# Side-chain replacements in a minibinder against an NlpC/P60 protein

The target is an NlpC/P60 domain-containing protein from Mycobacteriaceae.

Target sequence: MKTAFGAAVLLAAALSVAPAHADPSVVPAARTRIGSPYRWGAAGPDAFDCSGLVVWAYAQIGVQLPHSSEALAVGGQPITRDELAPGDIVTFYPNATHAAIYSGDGMVIHASKPGQPVAEVPLDQAGPFHNARHYS

Starting minibinder sequence: MKRLKVLGIDSYFEEDEEDPDKTYYVNRFKAEDEEGNEVDVTEEEAEELLEEKGIELVVEIDGKPVAIINLSEVESVEELFERIANARLKHRYQ

Structure prediction before any mutation:
């Protein structure tokens, strides 16, 4: 009996096409960068600062965002912390000087500081909450 | 008058060197000197800048100046970072 060796695998992979603007794709993209080093001014693919990770992850779904946590804090649609869904952006500190991607279940993915790789952490470990924004 | 362009600001937690259970909020900004060299200005380096005479910071967003900060008028590192961050955020709310 001959079984096409990768046929079922290839069909599953080939049929899984998401729209360019699908919001859930941001979190999987960001997760591929866990472990990447922090570098000020970087927006991937191999190193990031806080807003650079956001920019890079959204670029993977065809959405261009500004490389600035302050700009991220005022764009998109304002949402409350209780309204956060995976892919939404959280900003931190009184003047929005840090940003992360909400990954669900009270967690965010962020590039925190020099010497700390991109990590998924509880939201309150990323900084004091400023606001949350939904980008489509 | 010596000018530095402020290109961005970031905040993060830092661990105390003597007690890793203590963390602090710290800020840094990215600047460009008059020769075009990029420098990272930590809070410790900001203290040194505040002691120098004749320094202006030009806060730029998208290549446009949005604020000018004369360091002789700034009394602390905390005030300096608040002015930079507030100028950048306030500009976005226009």
């Amino acid at each position: 009996m001959k079984t096409a060796f990768g046929a079922a695998v290839l069909l599953a992979a080939a049929l899984s096409v998401a729209p360019a603007h699908a919001d859930p794709s941001v979190v999987p993209a960001a997760r591929t960068r866990i472990g990447s080093p922090y570098r000020w001014g970087a927006a991937g693919p191999d190193a990031f600062d806080c807003s650079g990770l956001v920019v890079w992850a959204y670029a993977q779904i065809g959405v261009q965002l500004p490389h600035s946590s302050e700009a991220l804090a005022v764009g998109g649609q304002p949402i409350t912390r209780d309204e956060l869904a995976p892919g939404d952006i959280v900003t931190f500190y009184p003047n929005a000087t840090h940003a992360a991607i909400y990954s669900g279940d009270g967690m965010v993915i962020h590039a925190s500081k020099p010497g700390q790789p991109v990590a998924e952490v509880p939201l309150d470990q990323a900084g004091p909450f400023h606001n949350a924004r939904h980008y489509s | 008058m010596k000018r530095l362009k402020v290109l961005g600001i970031d905040s993060y937690f830092e661990e105390d060197e003597e007690d890793p259970d203590k963390t602090y909020y710290v800020n840094r900004f990215k600047a460009e000197d008059e020769e075009g060299n990029e420098v990272d200005v930590t809070e410790e380096e900001a203290e040194e800048l505040l002691e120098e005479k004749g320094i202006e910071l030009v806060v730029e967003i998208d290549g446009k100046p949005v604020a000018i900060i004369n360091l002789s008028e700034v009394e602390s590192v905390e005030e300096l970072f608040e002015r930079i961050a507030n100028a950048r955020l306030k500009h976005r709310y226009q």

All structures and effects on binding described here are computed, and none has been measured.

## K30Q

Replacing K30 with glutamine in the binder's second strand leaves predicted affinity about the same. Both side chains lie against target W40, which suggests that this contact does not need a positive charge. Elsewhere, binder F13 gains contacts, L89 loses its contact with target N95, and binder R92 trades target E70 for P66. The starting design remains the parent sequence.

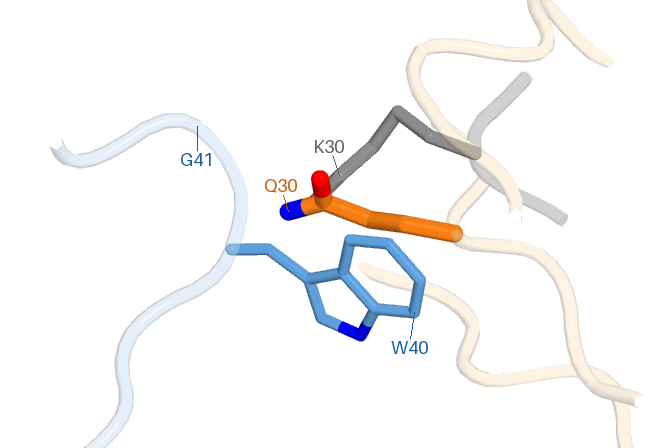
K30Q beside target W40 and G41, with the old side chain in gray, the new one in orange and target residues in blue. Throughout, dashed lines are the polar contacts of just the one model drawn; the discussion ignores those that don't recur across predictions.

## Y93L

Predicted affinity rises with Y93L, at the end of the binder's second helix. Leucine rests on target V74, as tyrosine does, and binder F13 gains a contact with target P128. A compact aliphatic side chain may fit the small hydrophobic surface of valine better than a phenol ring. This variant becomes the parent sequence.

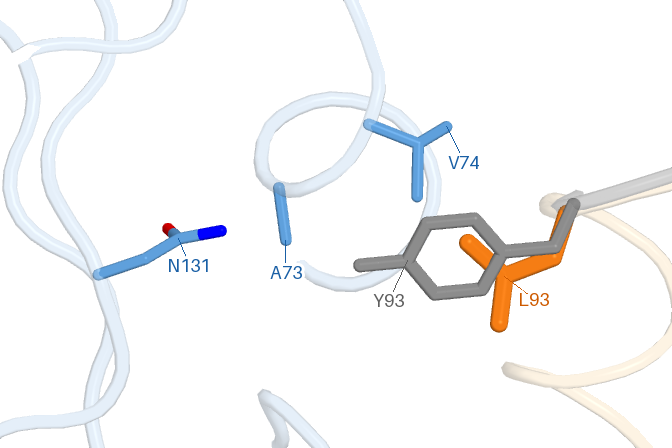
Binder Y93L with target A73, V74 and N131.

## Y25V

In the binder's second strand, Y25V is predicted to stabilize the complex. Old and new side chains both meet target Y93, so the contacts alone do not explain the gain. One possibility is that valine, with its strong preference for β-structure, steadies the strand while preserving the hydrophobic contact. V25 is carried forward alongside L93.

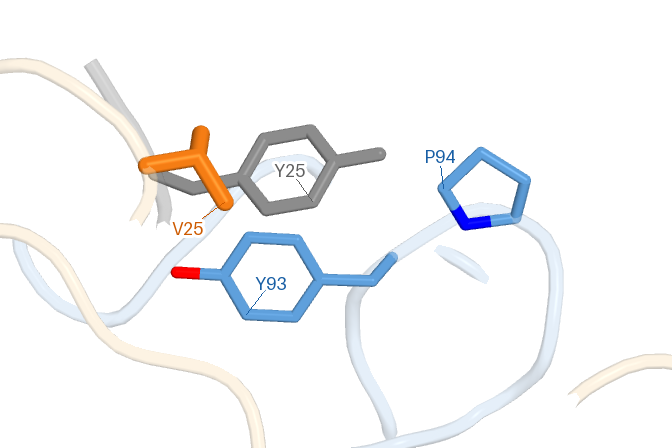
Y25V next to target Y93 and P94.

## R92P

The replacement R92P, in the binder's second helix, brings a large predicted loss. Arginine lies across target E70, A71 and V74, whereas the proline variant cannot be placed reliably on the target. Proline lacks a backbone amide hydrogen and probably distorts the turn that faces this target helix. The parent sequence is kept.

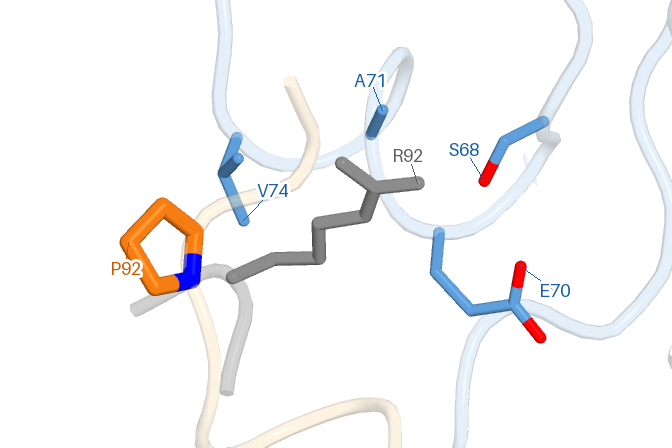
R92P laid onto the parent's pose, with target S68, E70, A71 and V74.

## R28I

Predicted affinity falls sharply when R28, in the binder's second strand, becomes isoleucine. In the parent, arginine hydrogen-bonds to target Y38 and touches target W40 and P114; the variant has no dependable binding arrangement. A short, branched hydrocarbon cannot supply that hydrogen bond and may be unable to reach across these loop residues. The replacement is discarded.

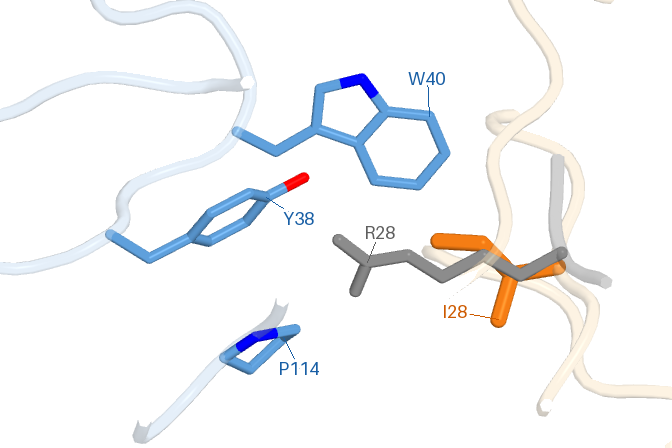
R28I superimposed on the parent's pose near target Y38, W40 and P114.

## D10I

D10I, in the binder's first strand, is computed to be strongly unfavorable. Aspartate forms a hydrogen bond with target Y38 while lying against target W40, but with isoleucine the binder's position becomes uncertain. The site seems to need a polar partner for the tyrosine hydroxyl, despite its aromatic surroundings. The parent sequence stays as it is.

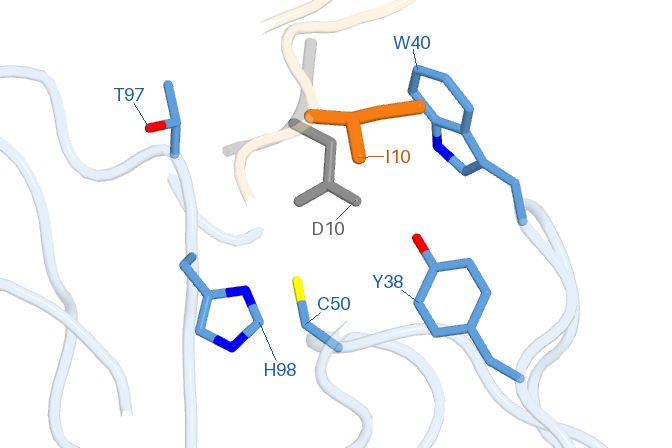
D10I overlaid on the parent's pose, among target Y38, W40, C50, T97 and H98.

## G8I

With G8I in the binder's first strand, predicted affinity is lower. Glycine only grazes target W40 and isoleucine makes fuller contact, but the hydrogen bond from binder E82 to target N95 disappears. The added bulk or reduced backbone freedom may shift the binder enough to outweigh the extra packing. Glycine is retained.

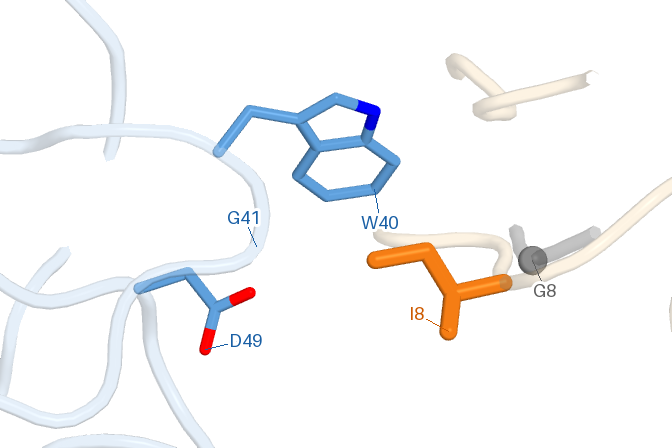
G8I alongside target W40, G41 and D49.

## D10W

Tryptophan in place of the binder's first-strand D10 is predicted to destabilize the complex severely. The parent's contacts with target Y38 and W40 give way to a model with no trustworthy placement. An indole is far larger than a carboxylate and is a poor substitute as a hydrogen-bond acceptor. Together with D10I, this suggests that hydrophobic bulk does not suit the site, and the variant is set aside.

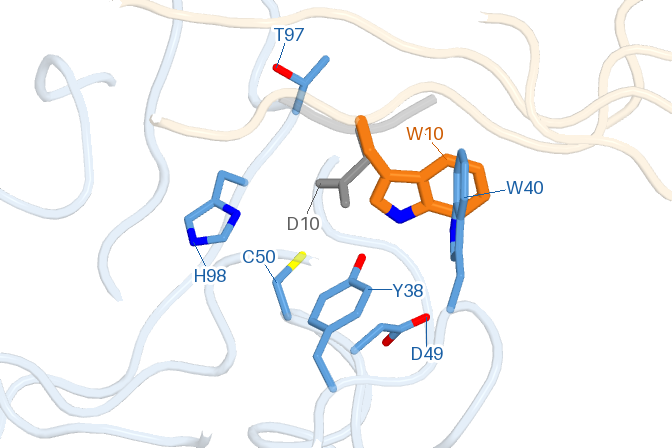
D10W laid onto the parent's pose, with target Y38, W40, D49, C50, T97 and H98.

## F29L

A large predicted loss follows F29L in the binder's second strand. Phenylalanine has only marginal contact with target W40, so direct contacts do little to explain why the variant lacks a well-defined complex. The ring may instead support the binder's own fold, positioning its neighbors R28 and K30. The parent sequence keeps F29.

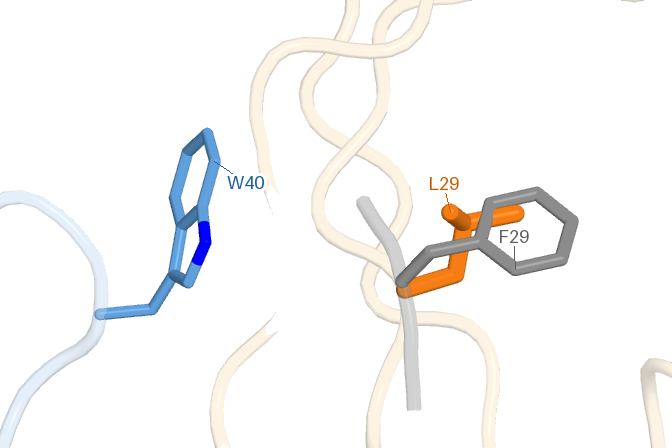
F29L and target W40.

## L93P

Predicted affinity is much lower for L93P, at the end of the binder's second helix. Leucine covers target V74, while the proline variant yields no reliable docking geometry. As with R92P, the likely cost is a disturbed helical end together with lost hydrophobic packing. Leucine stays.

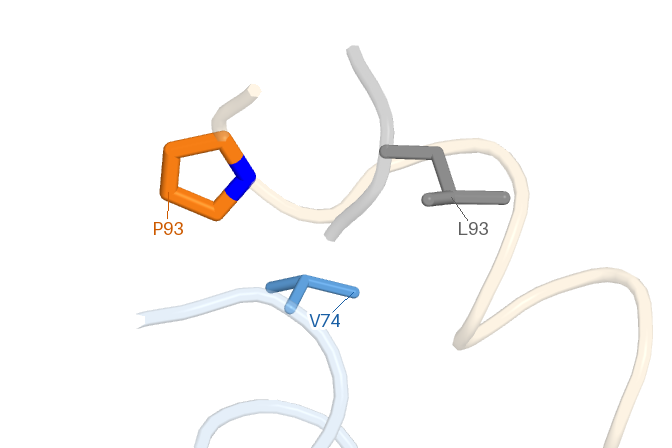
L93P superimposed on the parent's pose beside target V74.

## R92Y

R92Y, in the binder's second helix, gives a predicted gain. Tyrosine contacts the same target residues as arginine: E70, A71 and V74. A positive charge therefore appears unnecessary here despite the nearby glutamate, and a rigid ring may cover the alanine and valine more effectively than a flexible chain. Y92 joins V25 and L93 in the parent sequence.

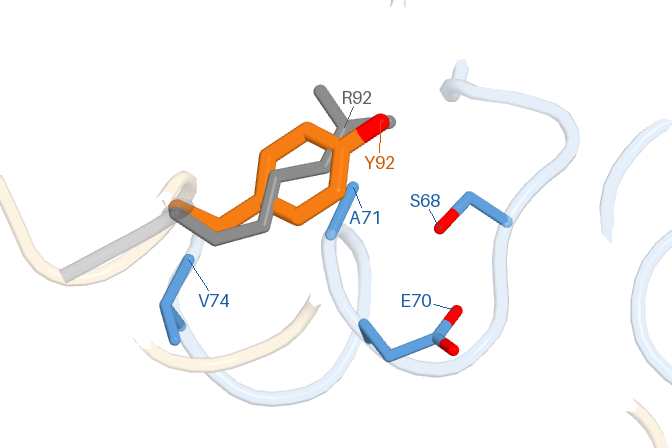
R92Y facing target S68, E70, A71 and V74.

## R88K

Exchanging R88 for lysine in the binder's second helix makes predicted affinity fall steeply. Both residues press against target E70 and form a salt bridge with it, so the local contacts do not account for the loss. Elsewhere, binder Y12 loses its packing against target P114, and binder N86 replaces E82 as the hydrogen-bond partner of target N95. Arginine's longer reach and planar guanidinium group may hold the helix in a better position, and R88 is kept.

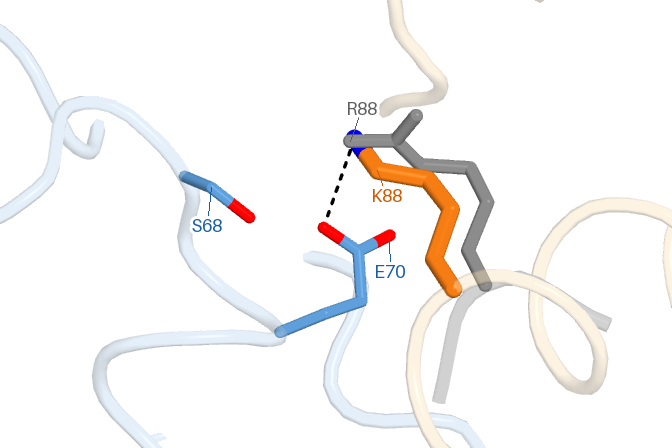
R88K with target S68 and E70.

## D10Q

Predicted affinity is higher with D10Q in the binder's first strand. Glutamine preserves the hydrogen bond to target Y38 and the packing against W40, and adds a hydrogen bond to target D49, although binder S11 loses a backbone hydrogen bond to target H98.

An amide can both donate and accept hydrogen bonds, and removing the negative charge may relieve repulsion from target D49. A need for a slender polar group would also explain the losses with isoleucine and tryptophan. Q10 enters the parent sequence.

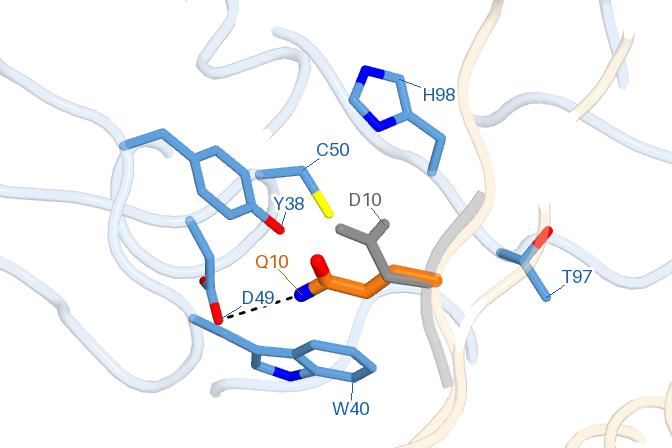
D10Q among target Y38, W40, D49, C50, T97 and H98.

## R88Y

In the binder's second helix, R88Y is computed to be highly unfavorable. Tyrosine still touches target E70 but cannot form arginine's salt bridge. Binder D40, E82 and Y92 also lose their respective contacts with target W40, N95 and V74. Read alongside R88K, this suggests that both the charge and the shape of arginine matter. The parent sequence is unchanged.

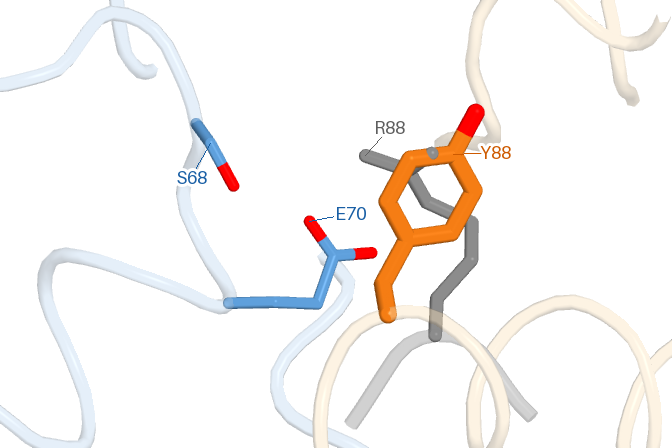
R88Y near target S68 and E70.

## E82R

The charge reversal E82R, in the binder's second helix, has little effect on predicted affinity. Glutamate hydrogen-bonds to target N95, whereas arginine finds no consistent partner on the target. Binder N86 takes up a hydrogen bond to N95, which may compensate. The E82 bond thus seems replaceable and is unlikely by itself to explain the R88K result. The replacement is not adopted.

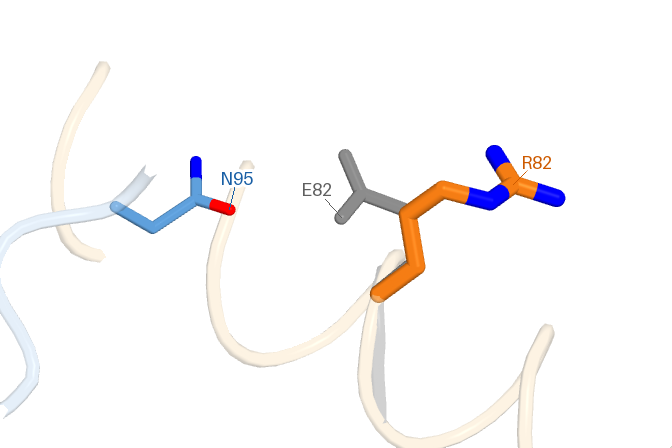
E82R and target N95.

## I9Y

I9Y, in the binder's first strand, is computed to be roughly neutral. Either side chain sits against target T97, and tyrosine gains no additional partner. The position appears to have room for a ring without benefiting from it. The parent sequence retains isoleucine.

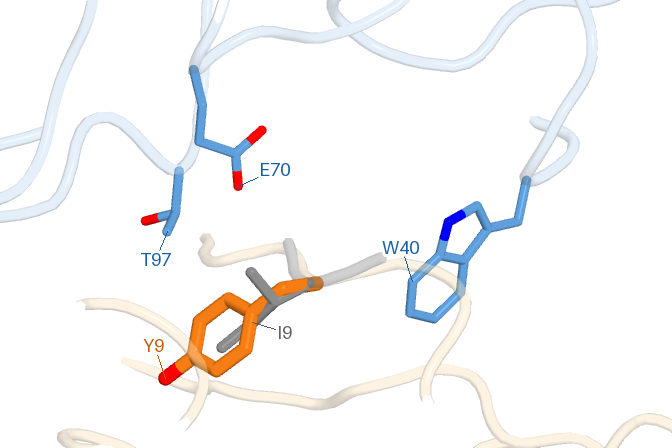
I9Y with target W40, E70 and T97.

## F13P

Replacing F13 with proline in the binder's first strand is predicted to destabilize the complex. Phenylalanine makes backbone hydrogen bonds with target Y93 and K113 and lies along target Q125, A126, G127 and P128. Proline only brushes target Y93, K113, Q125 and A126. The loss probably reflects both the missing aromatic surface and the altered backbone, which this variant cannot separate. F13 is retained.

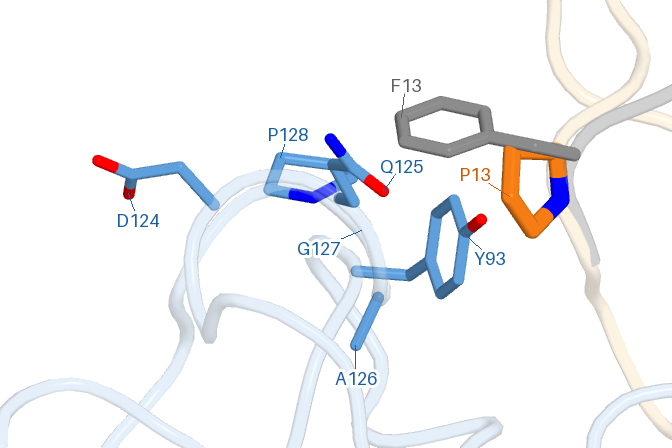
F13P beside target Y93, D124, Q125, A126, G127 and P128.

## The design with D10Q, Y25V, R92Y and Y93L

The best design of the series combines these four replacements. Its predicted affinity is much higher than that of the starting design, and its interface is modelled with confidence.

Final sequence: MKRLKVLGIQSYFEEDEEDPDKTYVVNRFKAEDEEGNEVDVTEEEAEELLEEKGIELVVEIDGKPVAIINLSEVESVEELFERIANARLKHYLQ

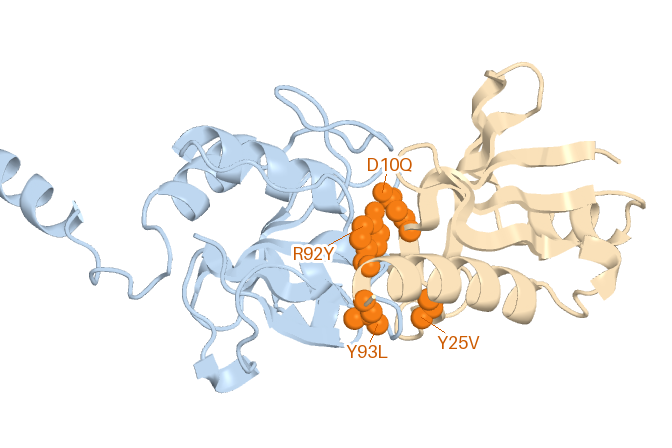
The whole final complex, with the target in pale blue, the binder in pale orange and side chains that differ from the start as orange spheres.

The predictions favor an interface built on the binder's first strand and second helix. In the strand, binder S11 pairs its backbone with target T97, binder Y12 and E14 engage target K113, and phenylalanine at position 13 covers target Q125 to P128. Position 10 does best with a neutral amide that reaches target Y38 and D49. In the binder's second strand, the models prefer valine at 25, arginine at 28 and phenylalanine at 29.

On the helix, the predictions favor arginine at 88 opposite target E70, followed by an aromatic ring at 92 and an aliphatic side chain at 93 against target V74. Binder positions 9, 30 and 82 tolerate the one alternative tried at each. The computed losses argue against proline at 13, 92 or 93, hydrophobic bulk at 8 or 10, and the assumption that a conservative exchange such as R88K or F29L is harmless.